Mutating an antibody Fv against flagellar protein FliT

The target was flagellar protein FliT from Cyanophyceae: MLTSAQTSQLQHCLELARDITQHQEAIAQFTHLRDAIVQDEAAKTLIDGIWAEVLAARRSAAFWQQLSDVEKDVSERLAQNHVQLQQNYLRLMQEM

The starting Fv, with its heavy (HC) and light (LC) chains each numbered sequentially: VH: EVQLVESGGGLVQPGGSLRLSCAASGYTFSDYFDHWVRQAPGKGLEWIGGIIPVRGRTIFSPKFKGRFTISADTSKNTAYLQMNSLRAEDTAVYYCARNLPDGYIPYWGQGTLVTVSS VL: DIQMTQSPSSLSASVGDRVTITCRASSSVSYDLVHWYQQKPGKAPKLLIYSNSILESGVPSRFSGSRSGTDFTLTISSLQPEDFATYYCQQGNLLATFGQGTKVEIK

Nothing was tested at the bench: all structures and effects on binding are a model's predictions.

Trial 1 made HC Arg55Leu in CDR-H2 and HC Gly103Leu in CDR-H3. Arg55 had rested against FliT Trp64, while Gly103 made no lasting contact. The modelled interaction got stronger, and this design became the reference, the basis for further mutations. The pose shifted: Leu55 stayed on Trp64, HC Asp31 left it, and Leu103 reached FliT Phe63. A new hydrophobic side chain plausibly helped, though the mutations were not separated.

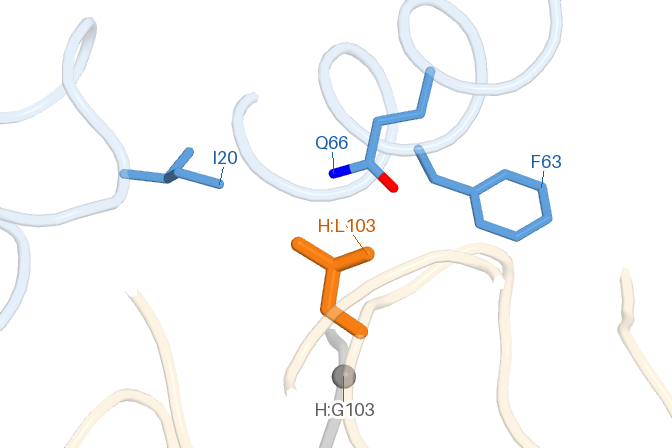
HC Gly103Leu near FliT Ile20, Phe63 and Gln66, with the old side chain gray, the new one orange and target residues blue. The close-ups each come from a single predicted structure, whose polar contacts are dashed; the description keeps to bonds found in a majority of the models.

Trial 2 combined HC Leu55Arg, at FliT Trp64, with LC Asp32Asn in CDR-L1, where the aspartate grazed FliT Thr21. Predicted affinity was essentially unchanged, so the reference stood. Both replacements made the same contacts, and HC Asp31 returned to Trp64. Arginine's long aliphatic stem can apparently stand in for leucine, which hints that Leu103 drove the earlier gain.

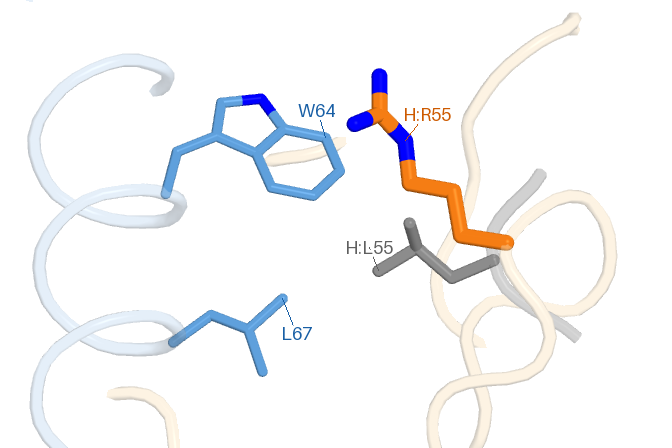
HC Leu55Arg beside FliT Trp64 and Leu67.

Trial 3 tested HC Arg57Leu in CDR-H2 and LC Ile54Arg in CDR-L2. Arg57 had formed a salt bridge with FliT Glu71, and Ile54 lay against FliT His23, Gln24 and Ile27. The pair was expected to reduce affinity sharply and was dropped. The model could not place this variant reliably. Losing a charge pair or forcing a charge into a nonpolar contact could each be responsible.

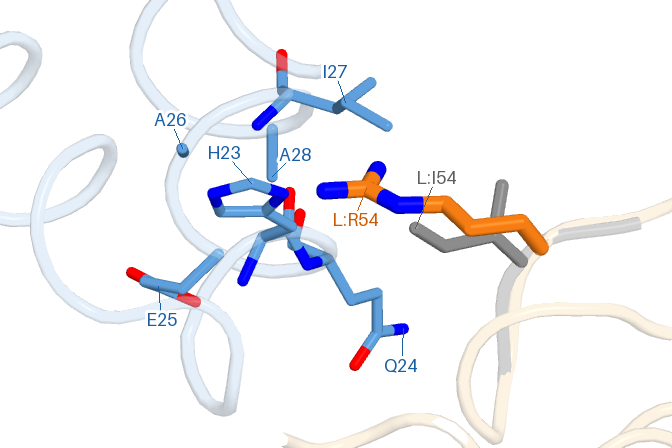
LC Ile54Arg, overlaid on the earlier pose, near FliT His23, Gln24 and Ile27.

Trial 4 changed CDR-H3 with HC Asp102Asn and HC Tyr104His. Asp102 had a salt bridge to FliT Arg59, which Tyr104 only brushed. A large predicted loss followed, leaving the reference in place. No dependable pose emerged. Asparagine keeps aspartate's shape without its charge, so the missing bridge is a likely cause, although His104 may have contributed.

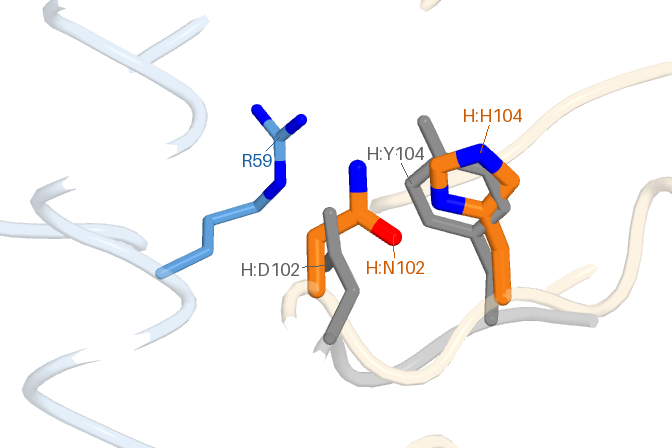
HC Asp102Asn and Tyr104His, overlaid on the earlier pose, beside FliT Arg59.

Trial 5 paired HC Ile52Val with HC Leu55Arg in CDR-H2. Ile52 had touched FliT Phe63, Trp64 and Leu67, and Leu55 touched Trp64. This was expected to be a stronger binder and became the reference. Val52 kept the aromatic contacts but lost Leu67, Arg55 lay on Trp64, and HC Asp31 rejoined that ring. Since Arg55 had seemed neutral before, the smaller valine may have let the loop fit better.

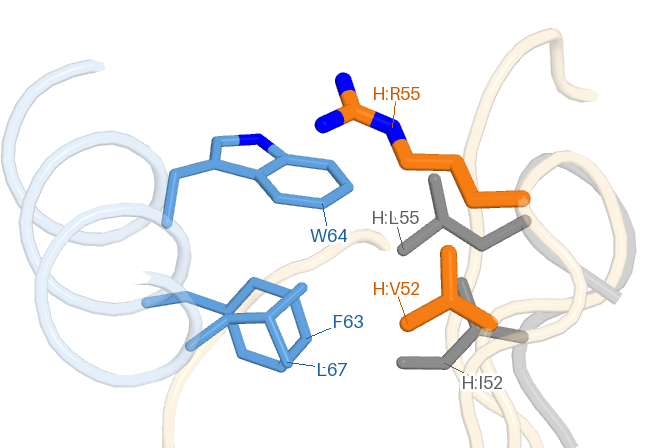
HC Ile52Val and Leu55Arg against FliT Phe63, Trp64 and Leu67.

Trial 6 introduced LC Ser30Gly in CDR-L1 and LC Ser53Phe in CDR-L2. Ser30 had skimmed FliT Gln66, and Ser53 sat against FliT Gln24. The modelled interaction got weaker, and neither mutation was kept. Gly30 made no stable contact. Phe53 added FliT His23, but LC Ile54 lost that residue and LC Leu33 lost FliT Thr21. HC Val52 also traded FliT Phe63 for Leu67. The bulky ring may have displaced its neighbors.

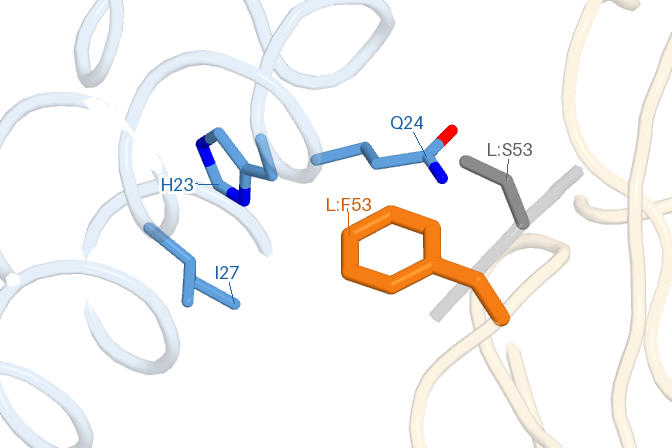
LC Ser53Phe near FliT His23, Gln24 and Ile27.

Trial 7 made LC Ser51His in CDR-L2 and LC Leu94Ser in CDR-L3. Ser51 had lightly touched FliT Ile20 and Arg59. Leu94 packed against FliT Phe63, Gln66 and Leu67, and its backbone hydrogen-bonded to Gln66. The variant was expected to be a much weaker binder and was set aside. Its pose was uncertain. Serine probably cannot cover leucine's hydrophobic patch, though crowding by histidine is also possible.

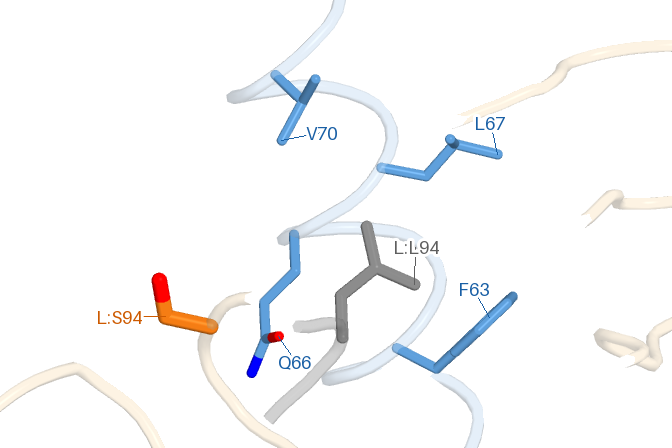
LC Leu94Ser, overlaid on the earlier pose, near FliT Phe63, Gln66, Leu67 and Val70.

Trial 8 tried LC Tyr50Phe in the framework and LC Ile54Leu. Tyr50 had leaned on FliT Arg59, and Ile54 on FliT His23, Gln24 and Ile27. The result was a predicted loss, so the reference stayed. Phe50 hardly reached Arg59, and Leu54 missed Ile27. Even conservative changes can loosen a fit, perhaps here through a missing hydroxyl or altered branching.

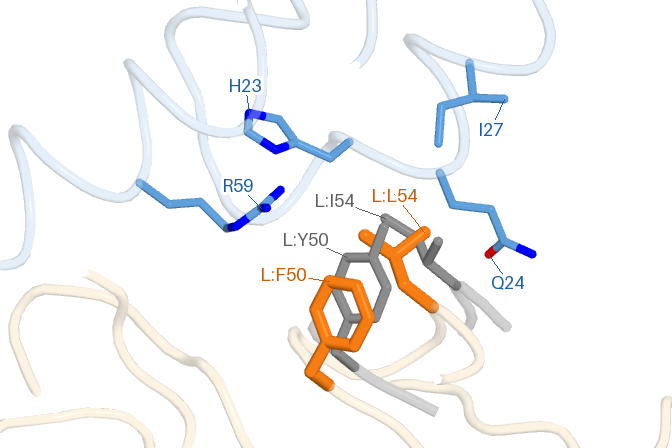
LC Ile54Leu and Tyr50Phe with FliT His23, Gln24, Ile27 and Arg59.

Trial 9 combined HC Val52Phe with LC Leu94Ile. Val52 had contacted FliT Phe63 and Trp64, while Leu94 covered FliT Phe63, Gln66 and Leu67. These mutations were expected to reduce affinity and were discarded. Phe52 added Leu67. Ile94 stopped packing on Gln66 but kept its backbone hydrogen bond, and the LC Gly92 backbone also bonded to Gln66. The contacts do not clearly explain the result, though position 52 may prefer less bulk.

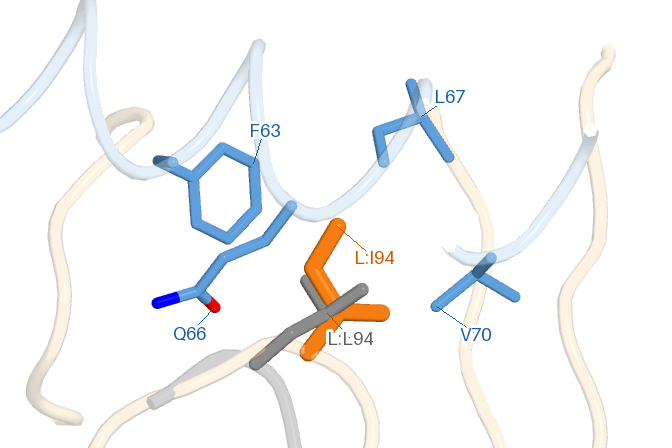
LC Leu94Ile beside FliT Phe63, Gln66, Leu67 and Val70.

Trial 10 made HC Phe33Tyr in CDR-H1 and LC Asn93Thr in CDR-L3. Phe33 had rested on FliT Phe63, and Asn93 was in marginal contact with FliT Gln66. The pair was expected to enhance affinity greatly and became the reference. Tyr33 stayed on Phe63, while Thr93 packed against that ring and hydrogen-bonded to Gln66, a dual role that suits threonine's methyl and hydroxyl. HC Arg55 gained a salt bridge to FliT Glu71. HC Val52 and Arg57 reached FliT Leu67 as HC Ile59 left it, and Val52 and HC Leu103 left Phe63. The gain may reflect this wider resettling.

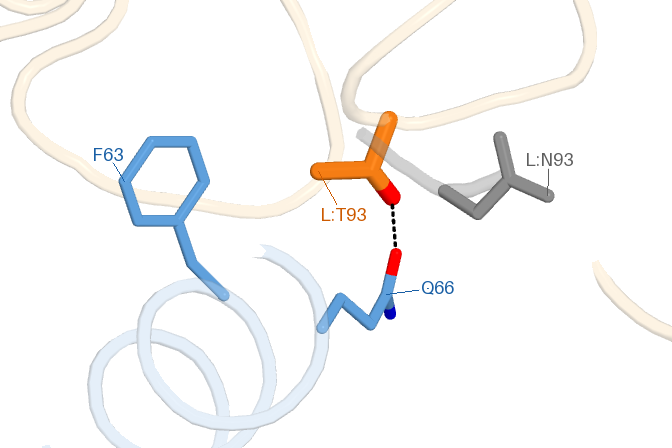
LC Asn93Thr beside FliT Phe63 and Gln66.

Trial 11 paired HC Arg57Ser with LC Thr93Asn. Arg57 had lain on FliT Leu67 and bridged to Glu71, while Thr93 engaged FliT Phe63 and Gln66. This was expected to be a weaker binder and was not adopted. Ser57 only hydrogen-bonded to Glu71. Asn93 kept threonine's contacts, and LC Tyr31 gained a hydrogen bond to the FliT Ala62 backbone. Either the lost bridge or a subtler misfit of asparagine could explain it.

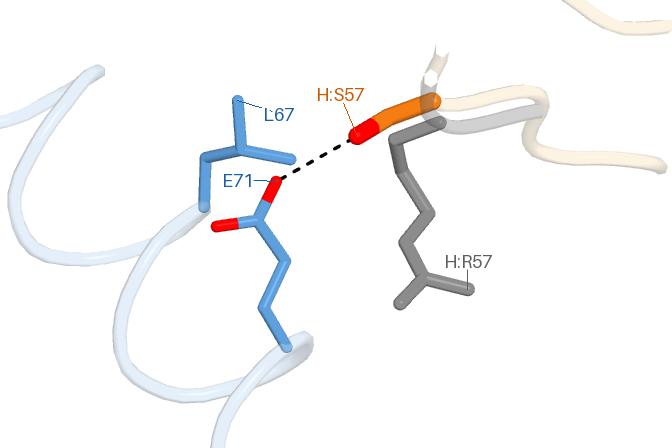
HC Arg57Ser near FliT Leu67 and Glu71.

Trial 12 tested HC Arg57Glu, reversing the charge facing FliT Glu71, with LC Leu33Ile in CDR-L1, where leucine touched FliT Ile20 and Thr21. The modelled interaction got far weaker, and the reference was retained. Glu57 sat close to Glu71, Ile33 lost Thr21, and HC Leu103 regained FliT Phe63. Repulsion between the carboxylates is the likeliest cause.

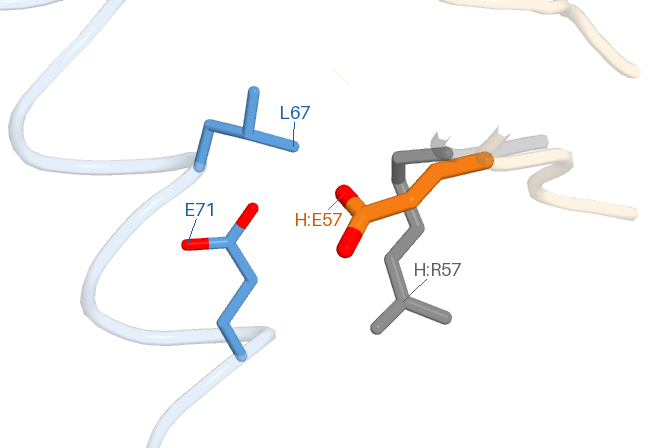
HC Arg57Glu near FliT Leu67 and Glu71.

Trial 13 again replaced the arginine at FliT Leu67 and Glu71 through HC Arg57Ser, now with HC Asn99Gln in CDR-H3, where asparagine grazed FliT Phe63. Predicted affinity held level, and the reference remained. Ser57 hydrogen-bonded to Glu71 and Gln99 stayed peripheral. The HC Pro101 backbone bonded to FliT Ser60, and LC Thr93 packed on FliT Gln66. Serine thus seemed tolerable, pointing to Thr93Asn as the cost in trial 11.

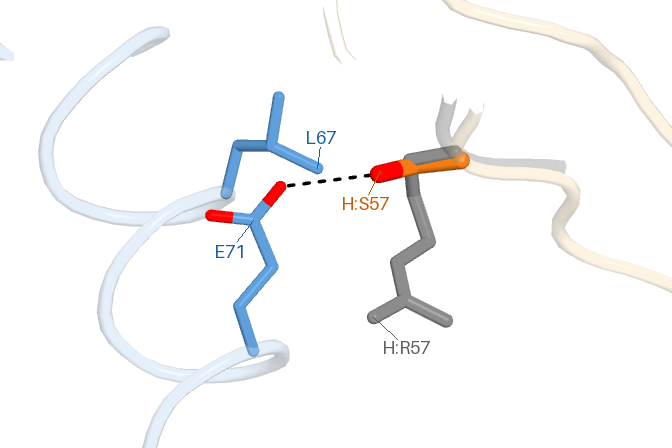
HC Arg57Ser with FliT Leu67 and Glu71.

Trial 14 made HC Pro101Tyr and HC Asp102Asn in CDR-H3. Pro101 had nestled against FliT Phe63 and Trp64, and Asp102 paired with FliT Arg59. The predicted loss was large, and both were dropped. Tyr101 contacted FliT Ser60 instead of the rings, and Asn102 scarcely touched Arg59, although HC Leu103 reached Phe63. As in trial 4, the missing charge is suspect, but losing proline's compact, rigid ring could matter too.

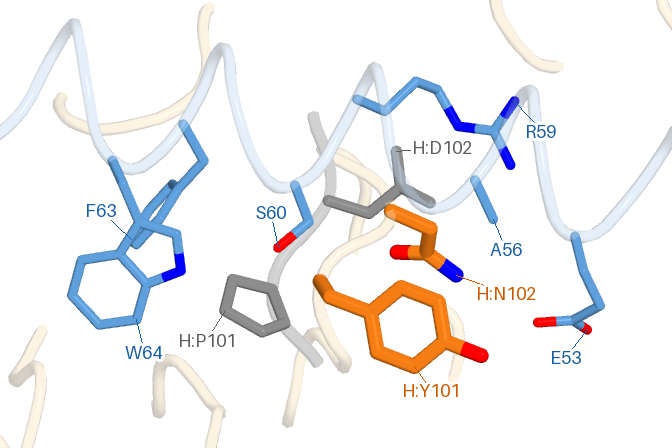
HC Pro101Tyr and Asp102Asn near FliT Arg59, Ser60, Phe63 and Trp64.

Trial 15 combined HC Asn99Gln, at the edge of FliT Phe63, with LC Asp32Leu, whose aspartate now rested on FliT Thr21. There was no clear predicted gain or loss, so the reference stood. Gln99 still brushed Phe63, Leu32 made no persistent contact, and LC Thr93 packed on FliT Gln66. Both mutated positions appeared to contribute little.

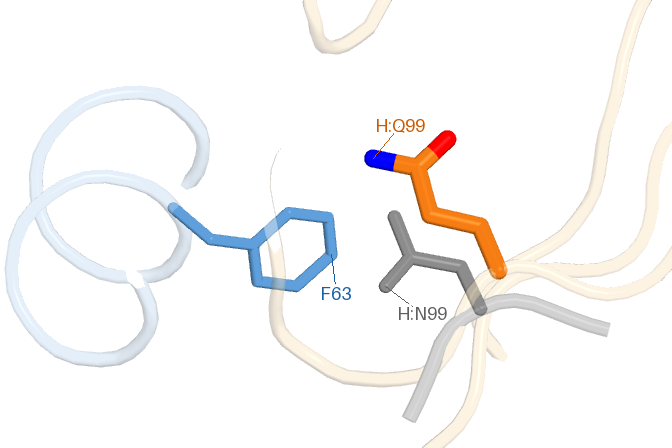
HC Asn99Gln beside FliT Phe63.

Trial 16 joined HC Arg57Ser, at FliT Leu67 and Glu71, to LC Tyr31Ser in CDR-L1, where tyrosine had no regular contact. The modelled interaction stayed about the same, and neither was carried forward. Ser57 again hydrogen-bonded to Glu71, and Ser31 remained unengaged. That bond may have sufficed because HC Arg55 still supplied a positive charge.

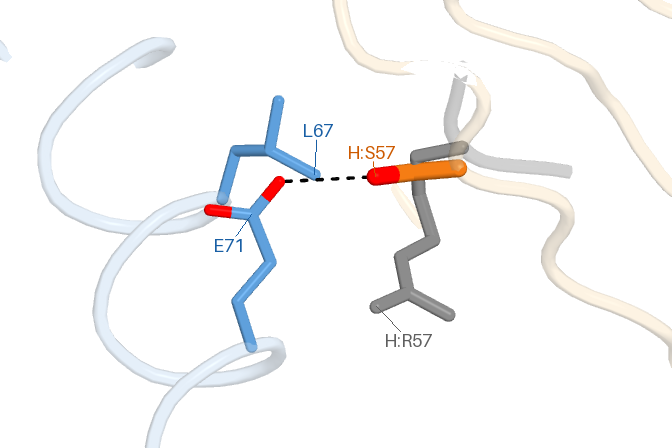
HC Arg57Ser facing FliT Leu67 and Glu71.

Trial 17 made HC Arg55Leu and HC Arg57Tyr. Both arginines had bridged to FliT Glu71 and touched Leu67, with Arg55 also on Trp64. The pair was expected to reduce affinity, and the reference was kept. Leu55 only grazed those residues, Tyr57 retained Leu67, and LC Ser30 gained a hydrogen bond to FliT Gln66. Leucine had been acceptable at 55 alongside Arg57, so leaving Glu71 without a positive partner probably mattered.

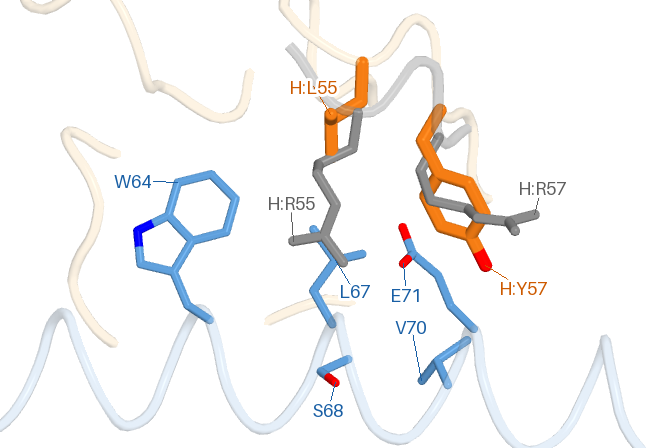
HC Arg55Leu and Arg57Tyr near FliT Trp64, Leu67 and Glu71.

Trial 18 tested HC Asp31Ser in CDR-H1 and HC Leu103Ala. Asp31 had lain against FliT Trp64, and Leu103 against FliT Ile20 and Arg59. The modelled interaction weakened, and the mutations were not kept. Ser31 still touched Trp64, but Ala103 lost steady contact and HC Asp102 stopped packing on Arg59. Alanine, like the original glycine, was probably too short.

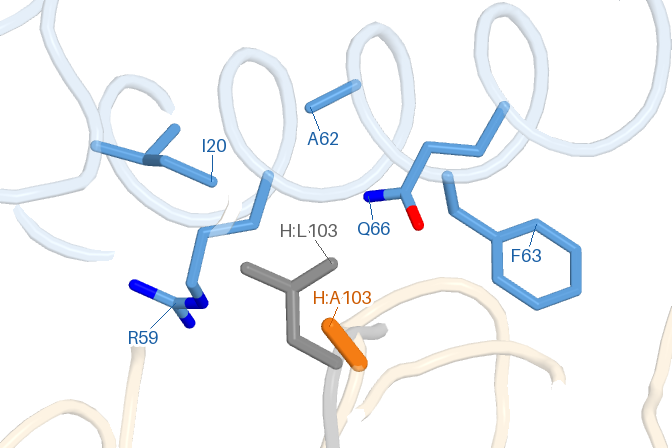
HC Leu103Ala near FliT Ile20, Arg59 and Phe63.

The best design came from trial 10 and carried HC Phe33Tyr, Ile52Val and Gly103Leu with LC Asn93Thr. It had a confidently modelled interface and was expected to be a much stronger binder than the start: VH: EVQLVESGGGLVQPGGSLRLSCAASGYTFSDYYDHWVRQAPGKGLEWIGGIVPVRGRTIFSPKFKGRFTISADTSKNTAYLQMNSLRAEDTAVYYCARNLPDLYIPYWGQGTLVTVSS VL: DIQMTQSPSSLSASVGDRVTITCRASSSVSYDLVHWYQQKPGKAPKLLIYSNSILESGVPSRFSGSRSGTDFTLTISSLQPEDFATYYCQQGTLLATFGQGTKVEIK

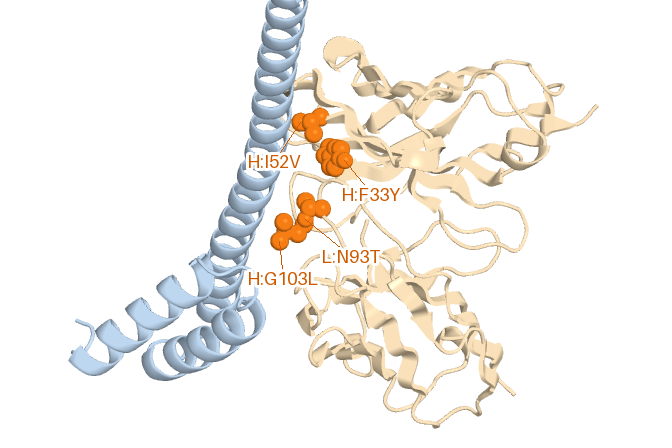
The final complex, with FliT pale blue, the Fv pale orange and side chains that differ from the start as orange spheres.

The predictions favor a close-fitting, largely hydrophobic cover over FliT Phe63, Trp64 and Leu67, supplied by HC Tyr33, a small aliphatic HC Val52, HC Pro101 and LC Leu94. LC Thr93 adds packing and a hydrogen bond to FliT Gln66. They also favor HC Leu103 and LC Leu33 at FliT Ile20, and LC Ile54 at FliT His23, Gln24 and Ile27. Charges should be complementary, with HC Asp102 facing FliT Arg59 and an arginine from HC 55 or 57 facing FliT Glu71. HC 99 and LC 31 and 32 appear tolerant.

Because mutations came in pairs, individual effects remain inferences. With that caution, the predictions argue against an acid at HC 57, neutralizing HC Asp102, shrinking HC Leu103 or LC Leu94, reshaping or charging LC Ile54, and placing large aromatic rings at HC 52, HC 101 or LC 53.